# Shaping a nanobody against a bacterial ammonia monooxygenase

The target is a bacterial ammonia monooxygenase, possibly a single domain of it: MTRLLSAVLADYGPGMVAFWCPGCQSNHPIRVGPEGHGASWGYNGNPDKPTFTPSVLIRTGHHIPSQAGKRCWCDANRERVEQGKEPHHFTCDVCHSFVTDGRIQFLSDCTHALAGQTVDLPEWPK

The starting binder is a nanobody: EVQLVESGGGLVQPGGSLRLSCAASGFTLRFYYSSWVRQAPGKGLEWIGEIKTGGNINYNPSLKSLVTISRDNSKNTLYLQMNSLRAEDTATYYCTAEFVYSPKGSEPEYYWGQGTTVTVSS

Computed backbone of the complex, before any changes:
């Protein structure tokens, strides 16, 4: 069961919160605690109108482990199409946003329909 | 310490079934995109499929009818069920975990295990 800190922000346990992204139509877990194993965001502490600093960048998890930092499965898909092969059934998605005072501003590099738009964070789906 | 440990590999007859496990420690698996990949001897890596943080699963279309990916969040474990195994399914199978959400300027965080070997032989 999802515990809510507010209508727009969920409690995901120690050092972790989440909002519902209307562009991705999915949850976005956000590290806000002093966690030792990963990077975290600054958080204004206001669950009704959250601000996260810096921007939130989501790139899909299509990385090839042996190619860390070099290429991903989406690059392999591009090569497959160039060779006349059917691509794997997935896409390399980008969601890049600023979340400020409970509003989400999507940058133009987003691959979803809300690219370039700013909207209120939606209420967490029931 | 962060670890992914695959298990459940071994020798299986053609037509058989096998369930692989991937136990995660040092992090909470459900916050990560997780995948299975495999590498047959002398071949490149082949993506099997992924399960997203929200639970949606995408499969390699060539393998979709043969495999099922699942995640047990209470055990912090990812599974790969394989059915109707064939000799061409002989490979080392790896699980991966990627935290796809990053602050600007941060390195991507991803992990993969040591692999478990499946041999399908008549």

Residues are numbered sequentially along each chain, without an antibody numbering scheme. Every structure and binding outcome described here is computed, and none is measured.

The site combines strands, notably target Q25–R31 and V56–T60, with neighboring loops and helices. The binder's third complementarity-determining region, CDR3, runs along V56–T60 and also reaches target R31, W41 and H63. CDR1 meets target Y12, M16, R31 and T60, CDR2 meets target N27, and the framework rests against target P65, W73, H89 and F90.

Each variant is made from, and compared with, the best design so far, called the reference. The starting nanobody is the first reference.

## The CDR3 and CDR2 loops

What does E109F do in CDR3? Predicted affinity stays about the same, so the reference stands. The glutamate forms a salt bridge with target R31, while phenylalanine finds no steady partner, and binder Y32 and F99 also lose touch with that arginine. New CDR1 packing against target Y12, P29 and I58 may compensate.

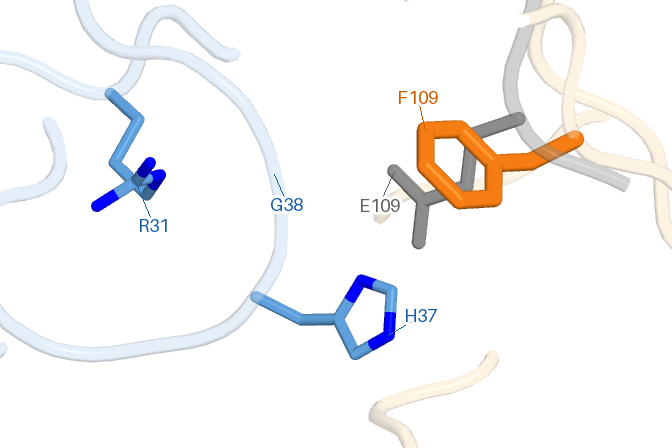
E109F is shown with target R31, H37 and G38, with the old side chain in gray, the new one in orange and target residues in blue. These views use one predicted model apiece and draw its polar contacts as dashes; the text follows the consensus of the predictions, so the two can differ.

And P103A, in the same loop? It scores level with the reference and is not adopted. Proline lies against target A39, W41 and P54, and the smaller alanine keeps the W41 and P54 contacts, which apparently suffice. Binder K104 loses its backbone hydrogen bond to target S55 at no evident cost.

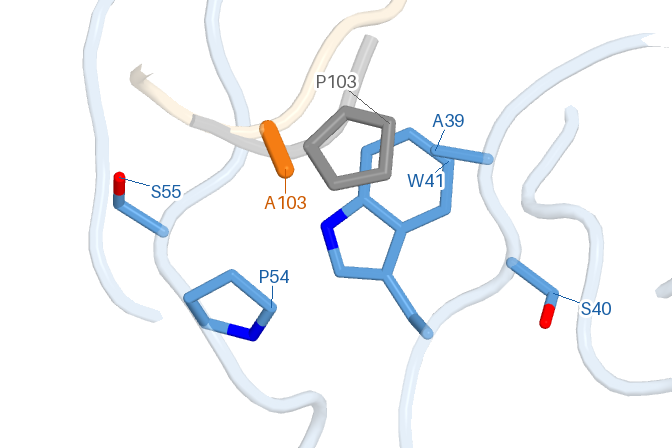
P103A is shown beside target A39, W41, P54 and S55.

What happens with G54K/P103A? Predicted affinity increases, and this variant becomes the reference. In CDR2, glycine only grazes target N27, whereas lysine lies against S26, hydrogen-bonds to the Q25 backbone and uses its own backbone to bond with N27. Binder A103 again keeps target W41 and P54. Since P103A alone is neutral, the gain probably comes from the lysine.

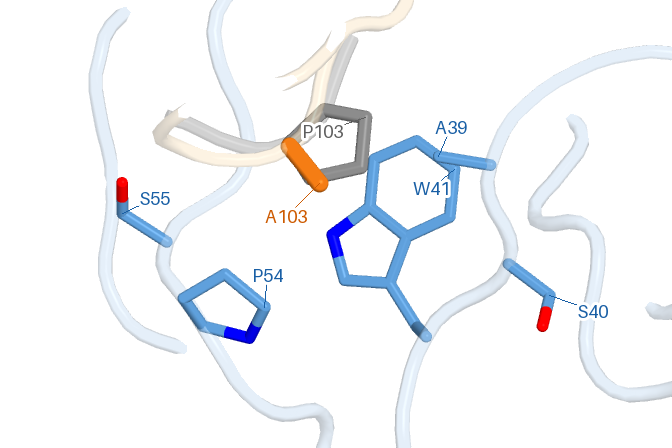
The P103A substitution of this pair appears with target A39, W41 and P54.

How does K54S compare? Computed binding goes down, so K54 stays. Serine hydrogen-bonds to target S26 and retains the backbone bond to N27, but gives up the packing on S26 and the bond to Q25. This suggests that lysine's reach matters, with its long carbon chain lying along the surface and delivering a polar tip farther out.

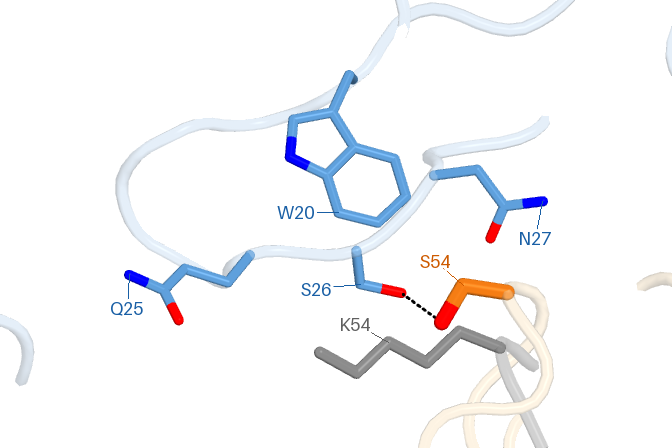
K54S is drawn with target W20, Q25, S26 and N27.

## The target's V56–T60 strand and its surroundings

What follows from Y33L/Y110L, in CDR1 and CDR3? The variant scores far below the reference. Binder Y33 rests on target T60 and binder Y110 on target H63 and A68, but with the leucines the nanobody cannot be placed reliably. Flat aromatic rings may suit these surfaces better than branched side chains, although either substitution could be responsible.

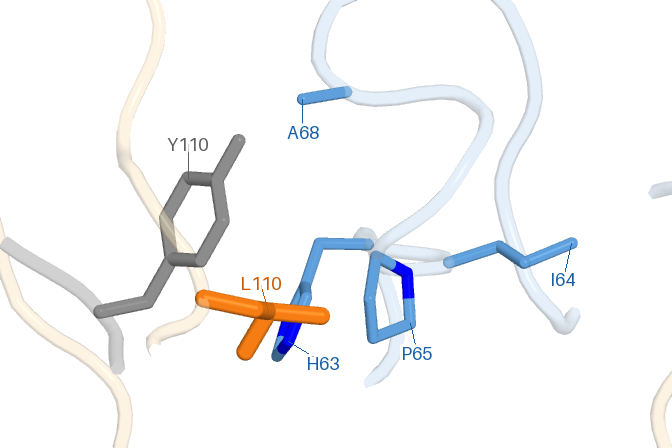
Y110L is laid onto the earlier design's pose beside target H63, I64, P65 and A68.

Where does E109Y land? It comes out far behind in the prediction. In this reference the glutamate pairs with target R31 and also lies against H37, while the tyrosine variant has no dependable pose. Losing the charge is a tempting explanation, yet phenylalanine is tolerated here in the starting design. The references differ, and the contacts do not explain the contrast.

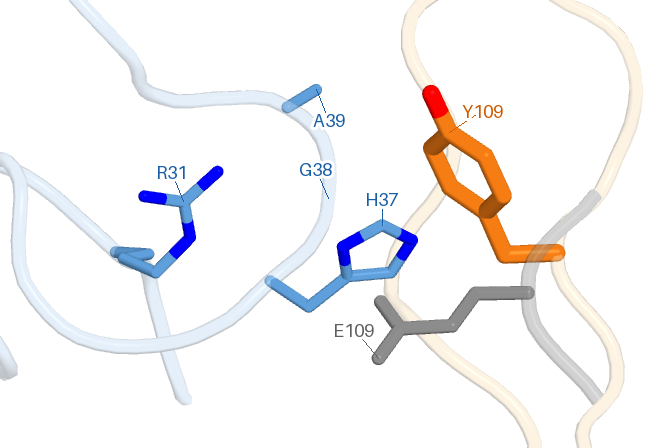
E109Y appears with target R31, H37, G38 and A39.

What about Y101L, within CDR3? Computed binding goes up, and L101 joins the reference. Tyrosine touches target H28, P29 and I58 and hydrogen-bonds to the N27 backbone. Leucine keeps H28 and I58 while reaching target I30, W41 and V56. Its branched, nonpolar side chain seems to fit this largely hydrophobic pocket well enough to outweigh the lost bond. Binder F99 also gains contact with target M16 and P29.

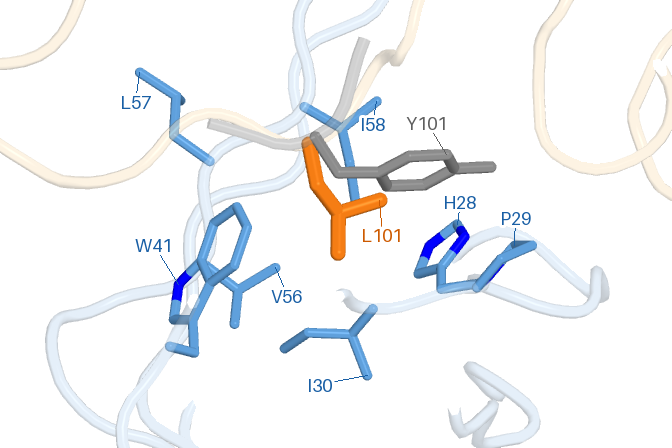
Y101L is shown among target H28, I30, W41, V56 and I58.

How does the loop respond to S102G/Y110R? Predicted affinity decreases sharply, and no trustworthy complex emerges. In the reference, binder S102 bonds to the target L57 backbone through both backbone and side chain, and binder Y110 covers target H63 and A68. Glycine removes the hydroxyl and adds flexibility, while arginine replaces a ring with a charge. Their effects cannot be separated here.

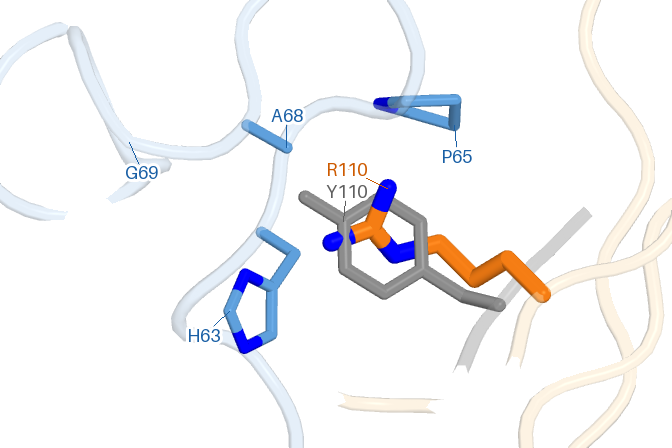
The Y110R substitution is drawn near target H63, P65, A68 and G69.

What difference does V100I make? It is expected to hurt a great deal, despite adding just one carbon. Valine sits against target I58 and T60, and isoleucine touches R59 as well. However, binder T53 and S102 lose their side-chain hydrogen bonds to the backbones of target N27 and L57. The extra bulk may push the loops out of alignment.

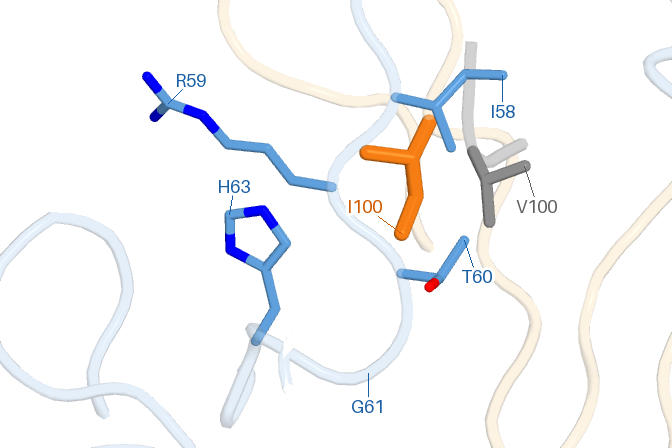
V100I appears beside target I58, R59, T60 and H63.

## Patches at target N27, P65 and P54

How does F31V/T53N fare, spanning CDR1 and CDR2? It scores below the reference. Valine keeps phenylalanine's partners, target Y12, M16 and P29. Asparagine still hydrogen-bonds to target N27, but lacks threonine's bond to that residue's backbone and its packing on P29. Binder K54 and S102 lose hydrogen bonds too. These losses point toward position 53, though the smaller residue at 31 may share the blame.

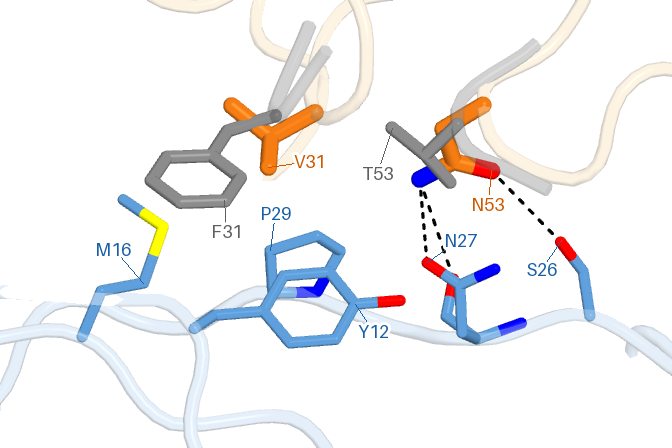
F31V/T53N is shown with target Y12, M16, S26, N27 and P29.

What comes of T96Y/S102D? Computed binding goes down steeply. Tyrosine keeps threonine's contact with target P65 and adds a hydrogen bond to W73. Aspartate preserves the backbone pairing with target L57 but loses serine's side-chain bond, as one would expect if a donor is needed there. Binder T53 and K54 also lose bonds to target N27. Either substitution could drive the decline.

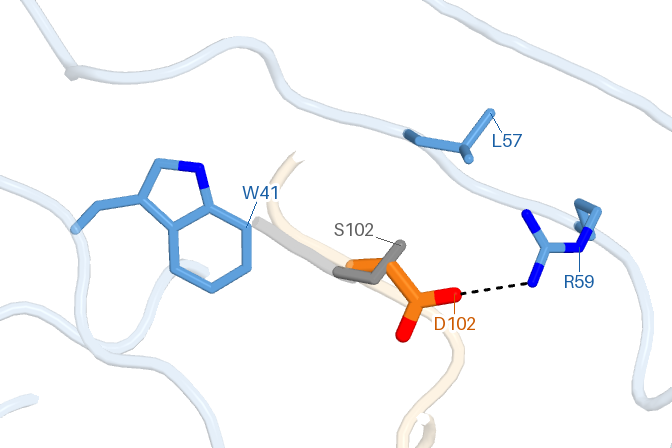
The S102D substitution appears with target W41, L57 and R59.

And K104W, farther along CDR3? This variant comes out behind in the prediction. Lysine rests against target P54, which the larger tryptophan hardly reaches. Binder F99 also parts from target M16 and P29, and binder S102 loses its side-chain bond to target L57. The ring may disturb the loop without finding a useful surface of its own.

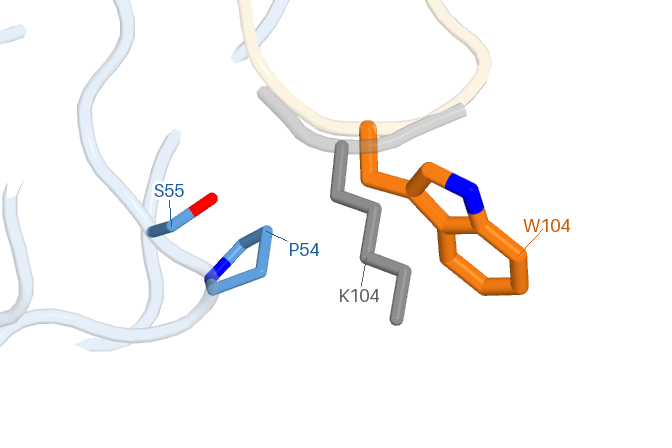
K104W is drawn next to target P54 and S55.

## Around target R31

What is the effect of E109T? Predicted affinity decreases greatly. Threonine is short and uncharged, so it cannot reproduce glutamate's salt bridge with target R31, and the binder's placement becomes uncertain. Together with E109Y, this argues for glutamate in the later references, though the neutral E109F result shows that the bridge is not always required.

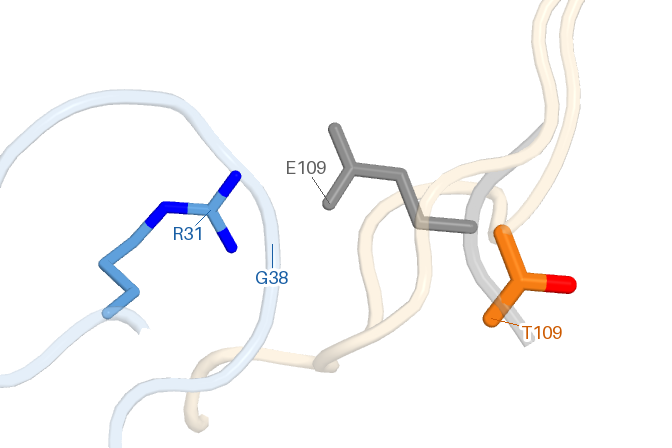
E109T is laid onto the earlier design's pose near target R31 and G38.

What does Y32G do in CDR1? It falls far behind the reference in the prediction. Tyrosine hydrogen-bonds to target R31, whereas glycine has no side chain to offer, and the variant yields no convincing bound arrangement. The cause could be the missing bond, a more flexible loop, or both.

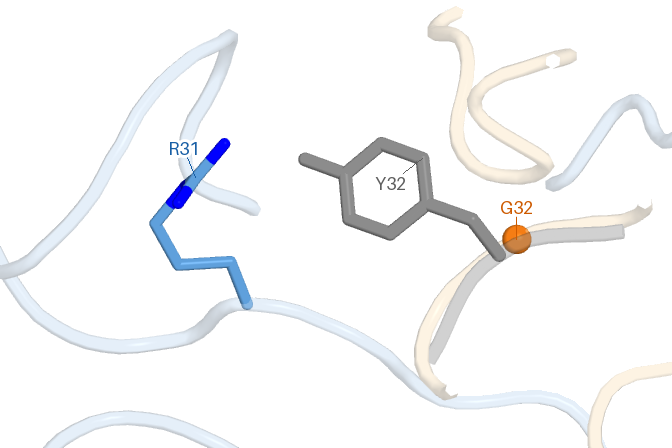
Y32G is shown beside target R31.

How does F99K/Y110I perform? The pair is expected to hurt severely. Binder F99 lies against target M16, P29, R31 and W41, and binder Y110 against target H63 and A68, but the variant has no reliable pose. Lysine would bring positive charge close to an arginine and to nonpolar surface, a plausible penalty. Losing the ring at 110 may matter just as much.

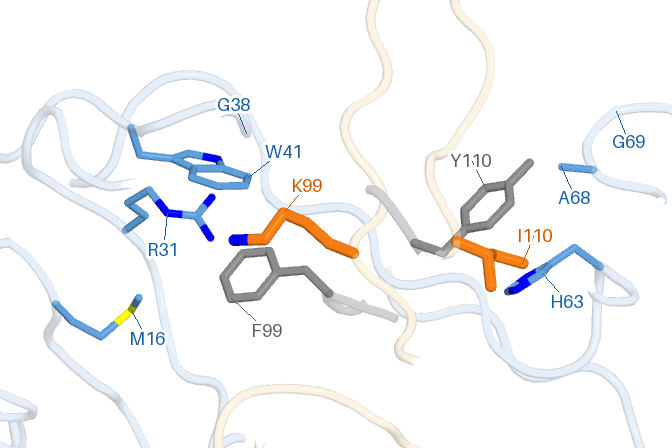
F99K/Y110I is laid onto the earlier design's pose with target M16, R31, W41, H63 and A68.

What about F99Y? It scores above the reference and takes its place. Tyrosine retains the ring's contacts with target P29, R31 and W41, gives up M16, and adds hydrogen bonds to the backbone of target P29 and R31. The likely advantage is that a hydroxyl, able both to donate and to accept, satisfies backbone groups while most of the aromatic packing survives.

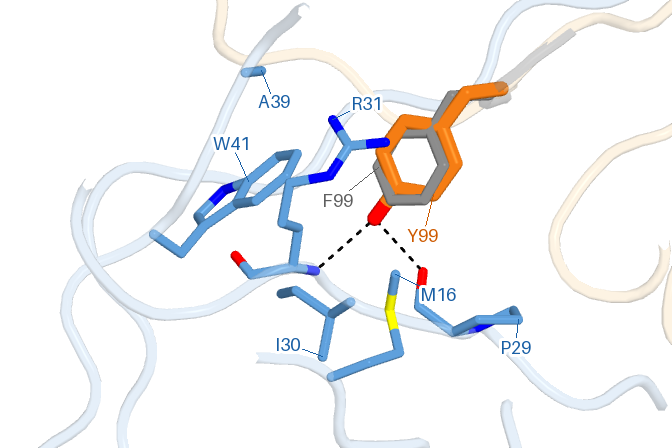
F99Y appears among target M16, P29, I30, R31 and W41.

## Strand contacts at target L57, I58 and N27

What changes with S102T? Computed binding holds about steady, and the reference keeps serine. Threonine makes the same backbone and side-chain hydrogen bonds to target L57, while binder A103 regains contact with target W41. The shared hydroxyl probably explains the tie, with the added methyl group making little difference.

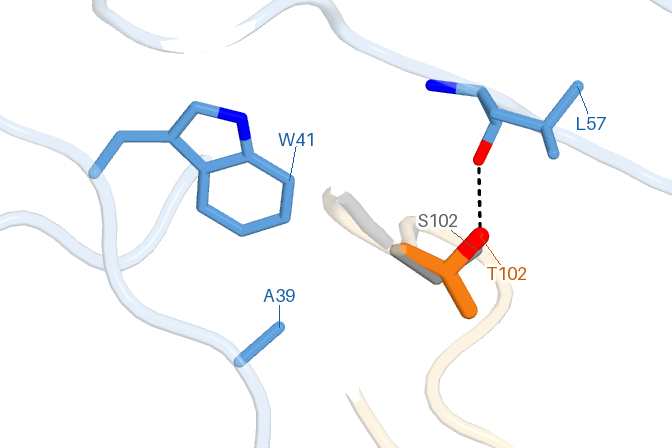
S102T is drawn with target A39, W41 and L57.

Where does T53Q/V100W stand? It scores far below the reference. Binder T53 hydrogen-bonds to target N27 and touches P29, and binder V100 rests on target I58. With both enlarged, the prediction settles on no credible complex. Crowding at 100 would agree with V100I, but the longer glutamine could also upset the bonds to target N27.

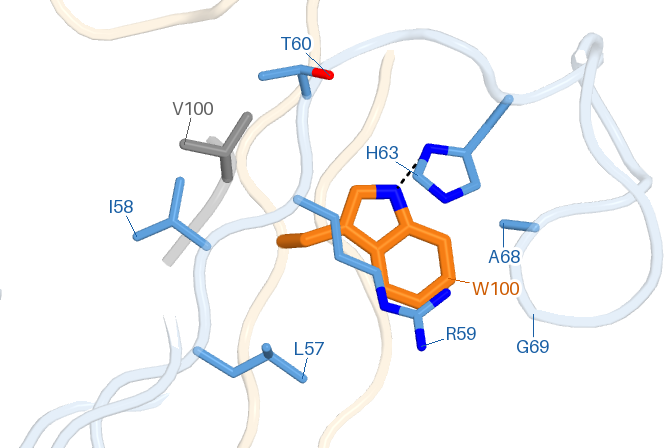
The V100W substitution is shown near target L57, I58, R59, T60 and H63.

## The whole interface

The best design carries G54K/F99Y/Y101L/P103A. It scores far above the start, and its interface is predicted with confidence.

Its sequence is: EVQLVESGGGLVQPGGSLRLSCAASGFTLRFYYSSWVRQAPGKGLEWIGEIKTKGNINYNPSLKSLVTISRDNSKNTLYLQMNSLRAEDTATYYCTAEYVLSAKGSEPEYYWGQGTTVTVSS

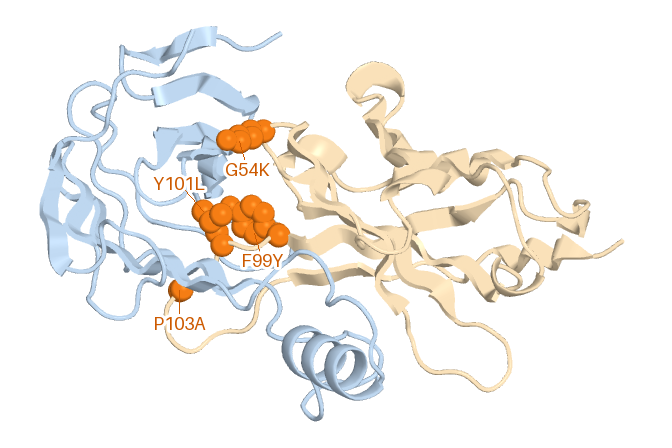
The final complex shows the target in pale blue and the binder in pale orange, with side chains that differ from the start as orange spheres.

What, then, does this target want from a binder? In CDR3, the predictions favor a hydroxyl-bearing ring at 99 to bond with the backbone of target P29 and R31, a compact valine at 100, and leucine at 101 for the pocket lined by target I30, W41, V56 and I58. Serine and threonine serve about equally at 102, bonding to target L57, as do proline and alanine at 103. In CDR2, they favor a long lysine at 54 that reaches target Q25.

They also favor keeping binder Y32 and E109 as polar partners of target R31. Binder F31, Y33, T53, T96 and Y110 are sensible to retain, though the evidence for each comes only from paired substitutions. The framework contacts with target W73, R80 and H88–F90 remain untested.

The changes to avoid, as modelled, are extra bulk at 100 or 104, a short serine at 54, glycine at 32, and tyrosine or threonine at 109. Less certainly, the same goes for positive charge at 99 and loss of the hydroxyl at 102. Several variants add a contact yet fall behind while losing hydrogen bonds to target N27 and L57, so the predictions favor side chains that fit with those bonds left intact.